# Minibinder mutations against an Aeromonas transposase

The target is a transposase from Aeromonas, possibly a single domain of it.

Target sequence: MVQDMPVGPVCNEIAEPLREALAKASATVAEFAQVIIDRYWQEFRRKNQDQRHLPEDRRQLGRYAPNMRRHKANNKIYFVWRNYQPTRKGTRKGRILGVDIKPAKGLHYTEKQFMAYARPWEFSLIVRTERQLAALRELQEGIHKHIVHLAKCERVFEWKQQLEIDKSAIPTTPKLTEINKGEVRKTIAEYEAELSRELEIKTLDNM

Starting binder sequence: SPFLVVLVLIAAQSPEAFAFARRMFELALDEESGITDEEIREEMREFYRRQGMSDEEFERMMDRLMNFDPRN

Modelled complex:
């Protein structure tokens, strides 16, 4: 008679504070990454503005800048570099169009990804900024993995609790008399399909 | 700098720690400030000392934070 897990209120008392702490940690990392991103943009804008008086063919407008994204499906916050290649005339509604750059090595960007087109003034700034962002990117990834793992544990736990409830609701000996002895009216597959449909209805209706 | 990550880690502890860590983080990023890693560490020690943390407790915490592996 082993007590494998506390049931109900104790699991909520543990899981909810942990979930909140992980969410707060992720938001904290994002706030600090925003400081890094904002400092880069301040210099990026300043350098671009300093060149507004030059002829268009002599301007060395910055090519790359970092951004913060939130993935819709899993709510992951991540820090990307965007290529703001000056397009021909017709930037859409006055906005500079850009393309997010995929990291060359897993979560990380390499200097090679910027080397060909980074302006001389922005290259060292890119390298320094990416070093800082990479450290926070590692931390954000670790936090997100724990968030995902906790959500999985909670779903497994809820599934086990529901299974125990369903087992105590399943009739025992009296309902075996409704299935004639030696005459099985339903295949195992049909019985499992009926049970699955009944569980699905309970889930949708309520619970 | 490993202290950037450490500052982010302590920022999650409380609103007071967040405000402290944010200020130190901005100073660490500001090249004009000239703040060193040693100065950041001493500011952290004083922050926790005012909260009643012994120097021994502080060193144990710093060892844990400095060796934190986010992949675990």

All structures and outcomes here are computed predictions, untested by experiment.

## Design 1: alanine 11 to glycine

Mutating binder alanine 11 to glycine improves predicted binding. In helix 1, Ala11 rests against target Phe32, whereas glycine only grazes Phe32 and Thr28. Binder Arg22 also shifts from target Val35 to Phe32. Removing the methyl group may give the aromatic ring more room. This becomes the running best.

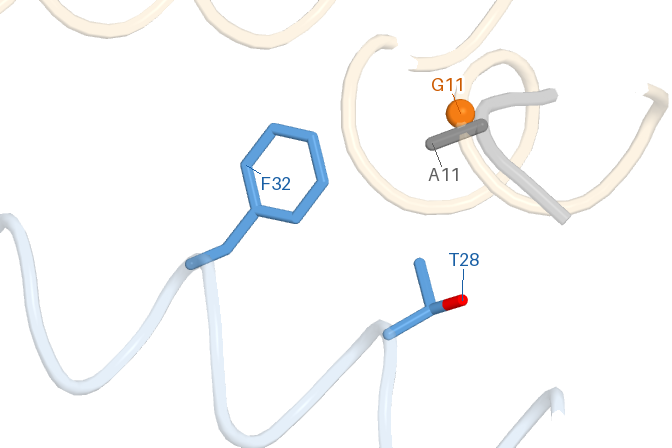
Alanine 11 to glycine beside target Thr28 and Phe32, with the old side chain gray, the new residue orange and the target blue. Dashes in these pictures mark polar contacts in a single prediction; the discussion ignores those that don't recur across predictions.

## Design 2: leucine 7 to glutamine, leucine 29 to isoleucine

Predicted affinity falls sharply with this pair, and no reliable binding pose emerges. In the running best, binder Leu7 skims target Phe32, while Leu29 in helix 2 lies against target Ile36, Arg39 and Gln132 and forms a backbone hydrogen bond to Arg39. Isoleucine branches closer to the backbone and may fit poorly there, though the polar glutamine could also be responsible.

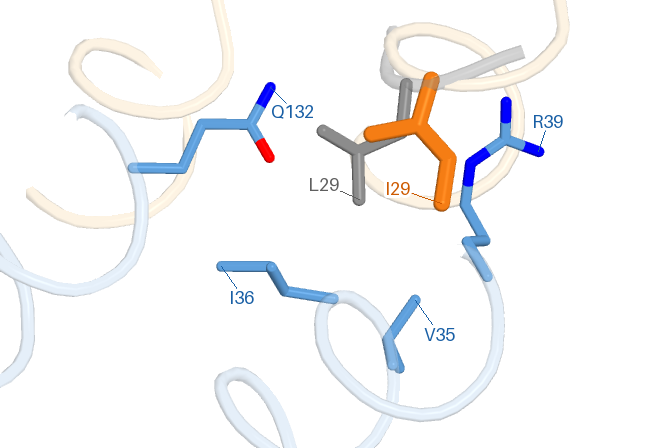
Leucine 29 to isoleucine, overlaid on the earlier pose, with target Val35, Ile36, Arg39 and Gln132.

## Design 3: alanine 21 to lysine, glutamate 26 to lysine

The two lysines greatly reduce predicted binding and leave the binder's placement uncertain. On helix 2, Ala21 had touched target Phe32, and Glu26 had brushed target Val35. A long, charged side chain at position 21 probably crowds the ring, but its effect cannot be separated from the charge reversal at 26.

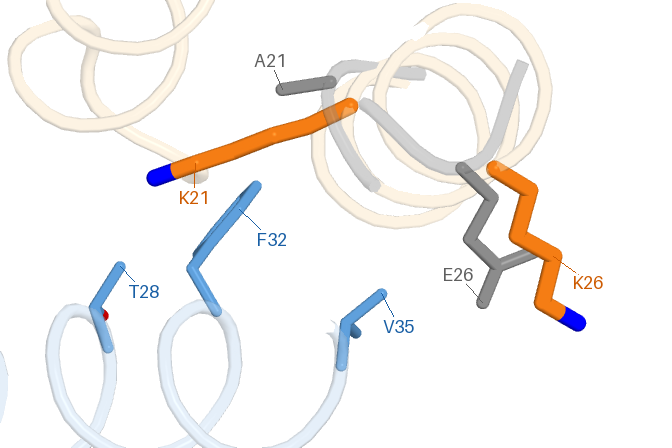
Alanine 21 to lysine and glutamate 26 to lysine, overlaid on the earlier pose, with target Thr28, Phe32 and Val35.

## Design 4: valine 5 to glutamine, valine 8 to aspartate, leucine 9 to aspartate, phenylalanine 68 to threonine

Predicted affinity falls far below the running best, with no dependable model of the complex. Binder Val8 had nestled among target Val29, Phe32, Leu136 and Leu139. Binder Phe68 had also met Leu139, as had Val5 and Leu9 more lightly. Burying polar groups, especially aspartates, against this hydrophobic patch would likely strip away their water without offering a partner in return.

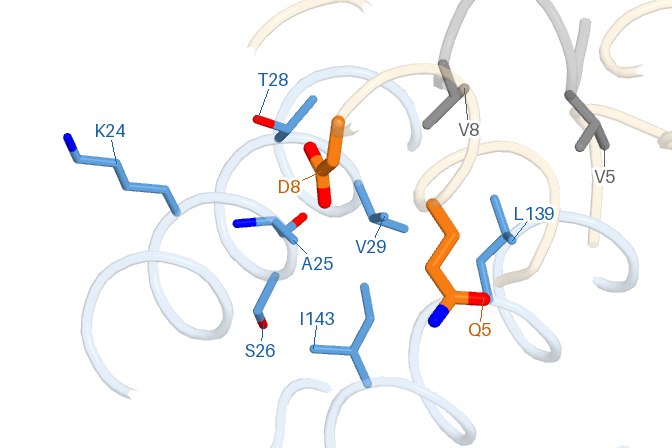
Valine 8 to aspartate and valine 5 to glutamine, overlaid on the earlier pose, near target Thr28, Val29 and Leu139.

## Design 5: glycine 11 to tyrosine, phenylalanine 25 to leucine, glutamate 31 to glycine, arginine 71 to asparagine

Together these mutations reduce predicted binding severely, and the binder cannot be placed with confidence. Its Phe25 had covered target Phe32, Val35 and Ile36, its Glu31 had formed a salt bridge with target Arg128, and its Arg71 had just reached target Glu138. Any of these contacts may be missed, and tyrosine may be too bulky beside target Phe32.

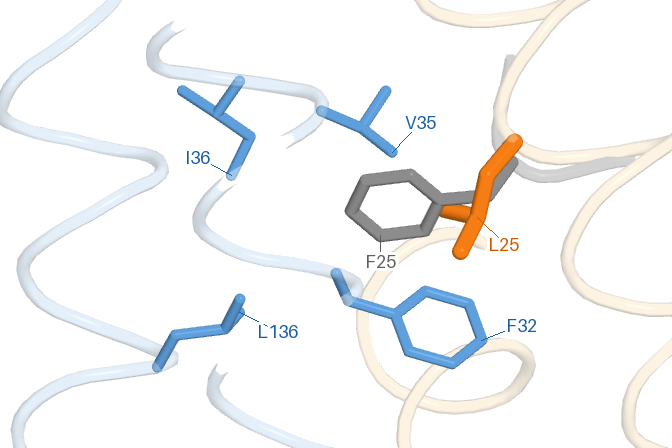
Phenylalanine 25 to leucine, overlaid on the earlier pose, with target Phe32, Val35, Ile36 and Leu136.

## Design 6: leucine 4 to alanine, proline 70 to alanine

With both alanines, predicted affinity falls steeply and the pose is unresolved. Binder Leu4 had leaned on target Gln132, and the loop residue Pro70 on target Glu138 and Leu139. Alanine offers less surface at both sites, and losing proline may also loosen the loop.

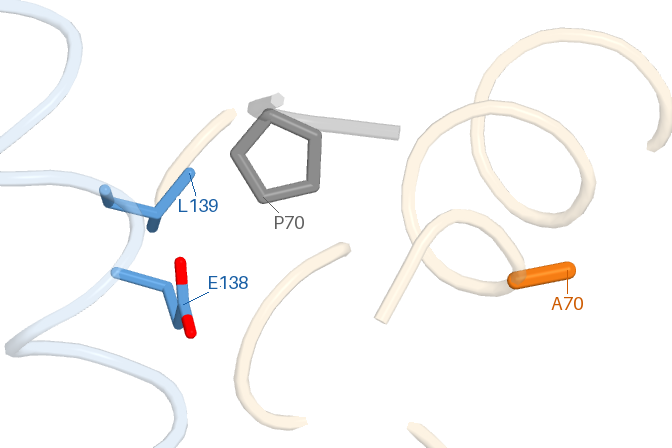
Proline 70 to alanine, overlaid on the earlier pose, with target Glu138 and Leu139.

## Design 7: glycine 11 to threonine, phenylalanine 68 to isoleucine

Predicted binding is strongly reduced, and no trustworthy pose results. Binder Gly11 had sat close to target Thr28 and Phe32, where a branched threonine may not fit. Isoleucine is still hydrophobic, but it may fail to reproduce the contact between binder Phe68 and target Leu139.

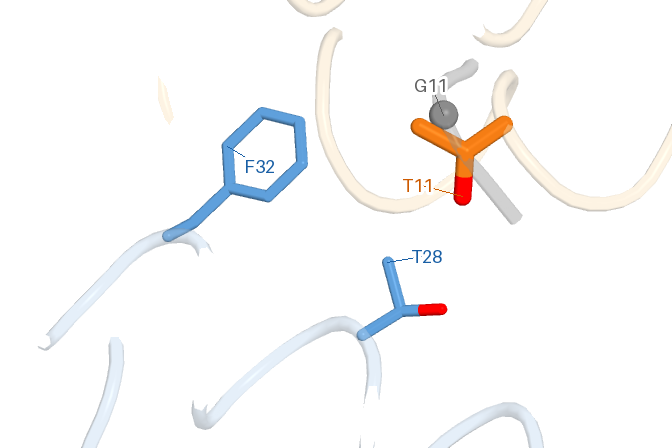
Glycine 11 to threonine beside target Thr28 and Phe32.

## Design 8: alanine 21 to glycine, aspartate 69 to asparagine

Predicted affinity rises with this pair. Binder Ala21 had pressed on target Phe32, which Gly21 only brushes, and loop position 69 has no lasting target contact before or after. Binder Val5 now settles against target Leu139, while binder Arg22 leaves Phe32. Extra room for that ring is again plausible, although neither mutation is tested alone. Both join Gly11 in the running best.

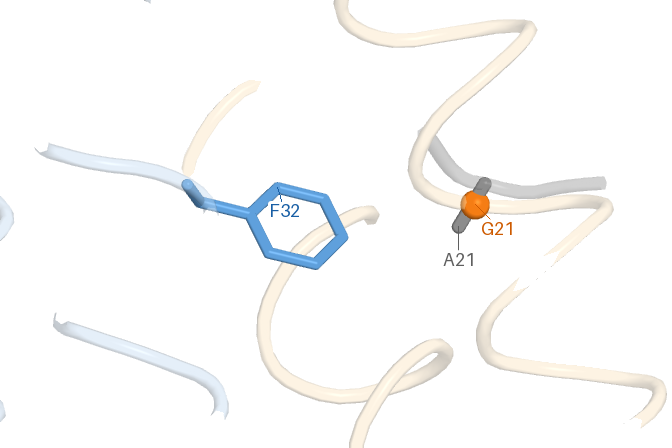
Alanine 21 to glycine beside target Phe32.

## Design 9: arginine 64 to alanine, arginine 71 to serine

Replacing both arginines greatly reduces predicted binding. In the running best, binder Arg71 forms a salt bridge with target Glu138. Ser71 holds no steady contact, nor does either residue at position 64 in helix 4.

The binder also shifts. It gains contacts with target Lys24, Thr28 and Val35, but its Val8 leaves target Leu136, its Phe25 leaves Val35, and its Arg22 loses a salt bridge to target Glu31. The Arg71 bridge may help orient the binder, though an indirect role for Arg64 remains possible.

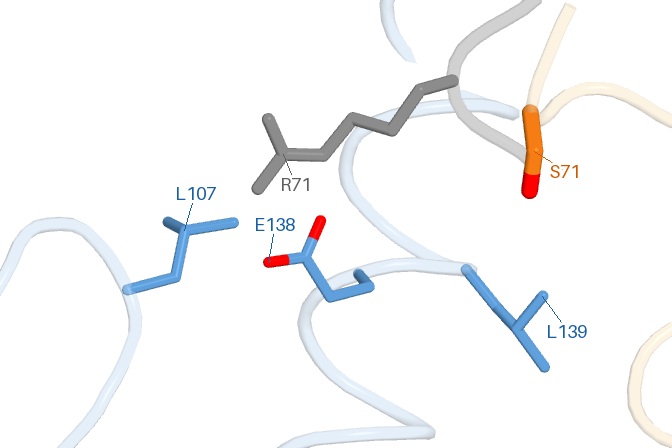
Arginine 71 to serine with target Leu107, Glu138 and Leu139.

## Design 10: phenylalanine 25 to asparagine, glutamate 26 to methionine, phenylalanine 68 to tyrosine, asparagine 72 to histidine

This combination brings a large fall in predicted affinity and an uncertain pose. Binder Phe25 had spanned target Phe32, Val35 and Ile36, with binder Glu26 against Val35. Binder Phe68 had touched target Leu139, while Asn72 had no persistent partner. Losing the ring at 25 is a likely cause, but the other mutations may contribute.

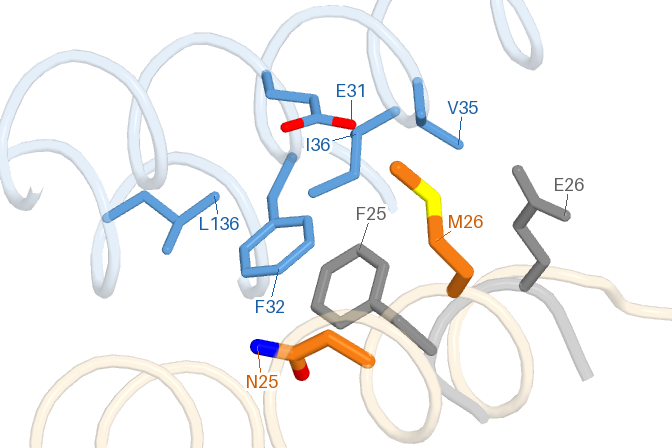
Phenylalanine 25 to asparagine and glutamate 26 to methionine with target Glu31, Phe32, Val35, Ile36 and Leu136.

## Design 11: valine 8 to threonine, glutamine 13 to methionine, phenylalanine 18 to histidine, arginine 41 to tyrosine

Together these mutations improve predicted binding. Binder Thr8, similar to valine in shape, keeps target Val29, Phe32 and Leu139 but loses Leu136. Binder His18 trades phenylalanine's packing against target Thr28, Glu31 and Phe32 for a hydrogen bond to that glutamate. Positions 13 and 41 make no consistent target contact in either form.

Along helix 1, Val5, Leu9 and Ala12 gain contacts with target Ala135, Leu139 and Ala25, respectively, while binder Glu26 leaves target Val35. The hydrogen bond and closer seating of helix 1 could explain the gain, but no single mutation can be credited. All four enter the running best.

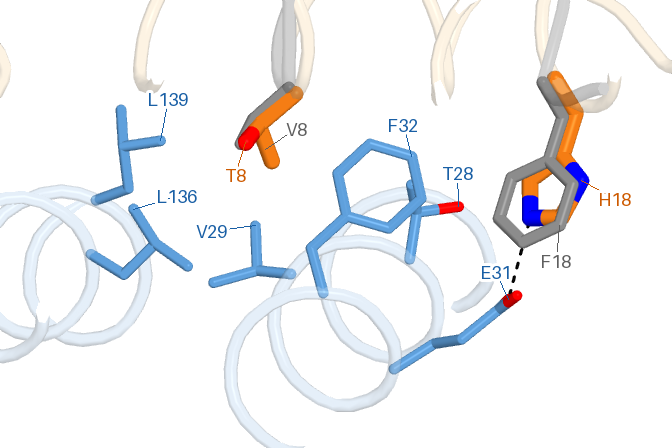
Valine 8 to threonine and phenylalanine 18 to histidine with target Thr28, Val29, Glu31, Phe32, Leu136 and Leu139.

## Design 12: glycine 11 to leucine, glutamate 31 to tyrosine

Predicted affinity falls sharply, leaving no clear binding arrangement. Binder Gly11 had lightly touched target Thr28 and Phe32, and binder Glu31 had only skimmed target Arg39 and Arg128. Crowding at position 11 would fit the earlier tyrosine and threonine results, although each of these larger residues comes with other mutations.

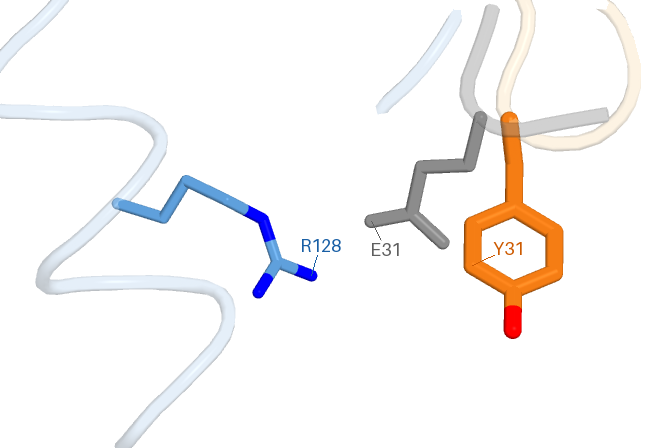
Binder glutamate 31 to tyrosine, overlaid on the earlier pose, with target Arg128.

## Design 13: arginine 22 to histidine

This single mutation reduces predicted binding. Histidine preserves binder Arg22's packing against target Phe32 and Val35 but loses its salt bridge to target Glu31. Histidine is shorter and mostly neutral, which suggests that reach and positive charge matter here.

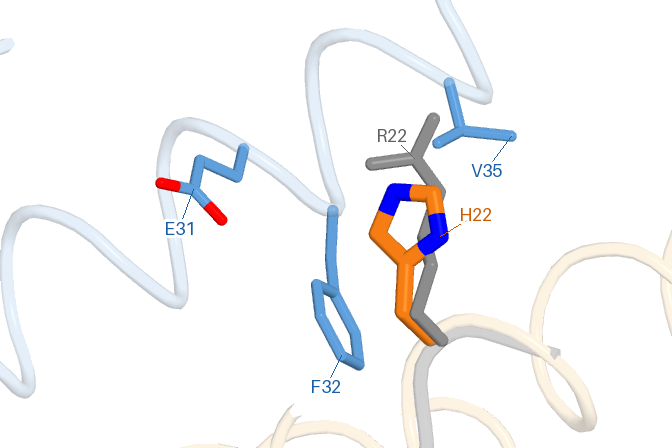
Arginine 22 to histidine with target Glu31, Phe32 and Val35.

## Design 14: phenylalanine 25 to asparagine

On its own, this mutation severely reduces predicted binding, and the binder has no convincing pose. Small, polar asparagine presumably cannot replace the broad hydrophobic contact that Phe25 makes with target Phe32, Val35 and Ile36. This supports the interpretation of design 10.

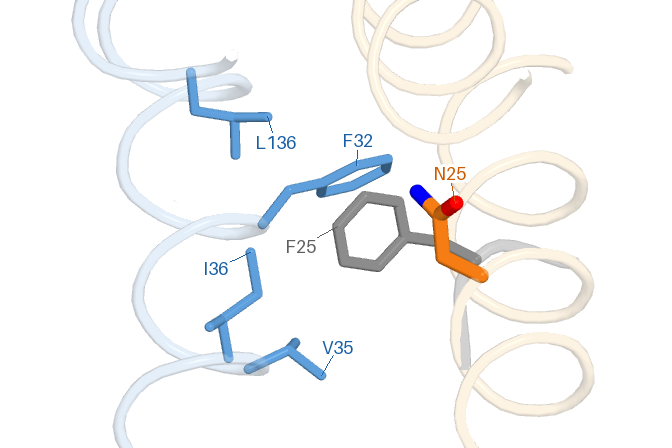
Phenylalanine 25 to asparagine, overlaid on the earlier pose, with target Phe32, Val35, Ile36 and Leu136.

## Design 15: aspartate 30 to isoleucine, glutamate 31 to glutamine

Predicted affinity falls steeply when these two binder loop residues change. Asp30 had formed a salt bridge with target Arg39, which Ile30 merely grazes. Gln31 loses glutamate's light contacts with target Arg39 and Arg128. The loop probably benefits from negative charge opposite these arginines, though the two mutations are not separated.

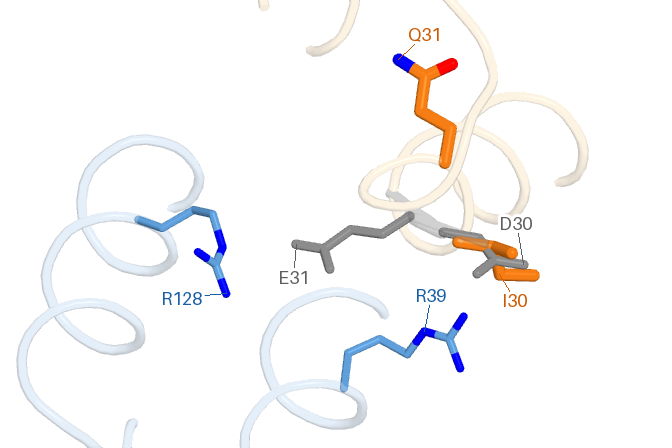
Binder aspartate 30 to isoleucine and glutamate 31 to glutamine with target Arg39 and Arg128.

## The mutations carried forward

Design 11 is the best overall, with a confidently modelled interface and predicted binding greatly improved over the start. It carries Gly11 from design 1, Gly21 and Asn69 from design 8, and its own Thr8, Met13, His18 and Tyr41.

Final binder sequence: SPFLVVLTLIGAMSPEAHAFGRRMFELALDEESGITDEEIYEEMREFYRRQGMSDEEFERMMDRLMNFNPRN

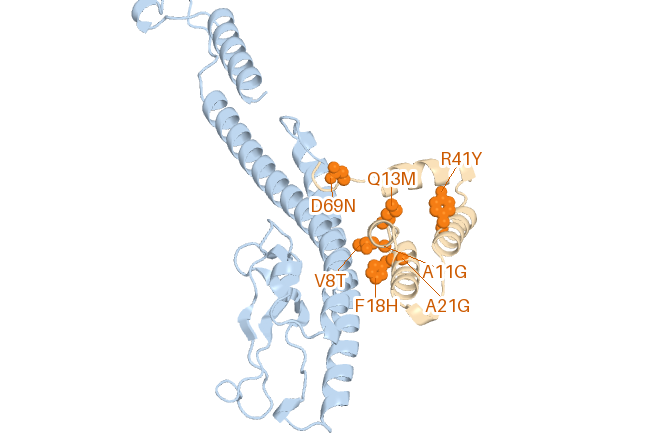
The final complex, with the target pale blue, the binder pale orange and side chains that differ from the start as orange spheres.

## What this target wants from a binder

The predictions favor a largely hydrophobic center on two binder helices. Aromatic Phe25 covers target Phe32, Val35 and Ile36, and Leu29 continues the packing to target Arg39. A compact, uncharged threonine or valine at binder position 8 meets target Val29, Phe32 and Leu139. The binder's nonpolar Leu9, Phe68 and Pro70 also gather around Leu139, while its Leu4, Val5 and Ala12 extend the contact along helix 1. Glycine is favored beside target Phe32 at position 11 and, less certainly, at 21.

Around this center, the predictions favor complementary polar groups: binder Arg22 and His18 opposite target Glu31, binder Asp30 opposite target Arg39, and binder Arg71 opposite target Glu138.

Single mutations argue most directly against a small polar residue at 25 and against losing the salt bridge at 22. Combined mutations suggest also avoiding bulk at 11 or 21, charge at 8 or 9, trimming Leu4 and Pro70, and neutralizing the loop charges at 30, 31 and 71.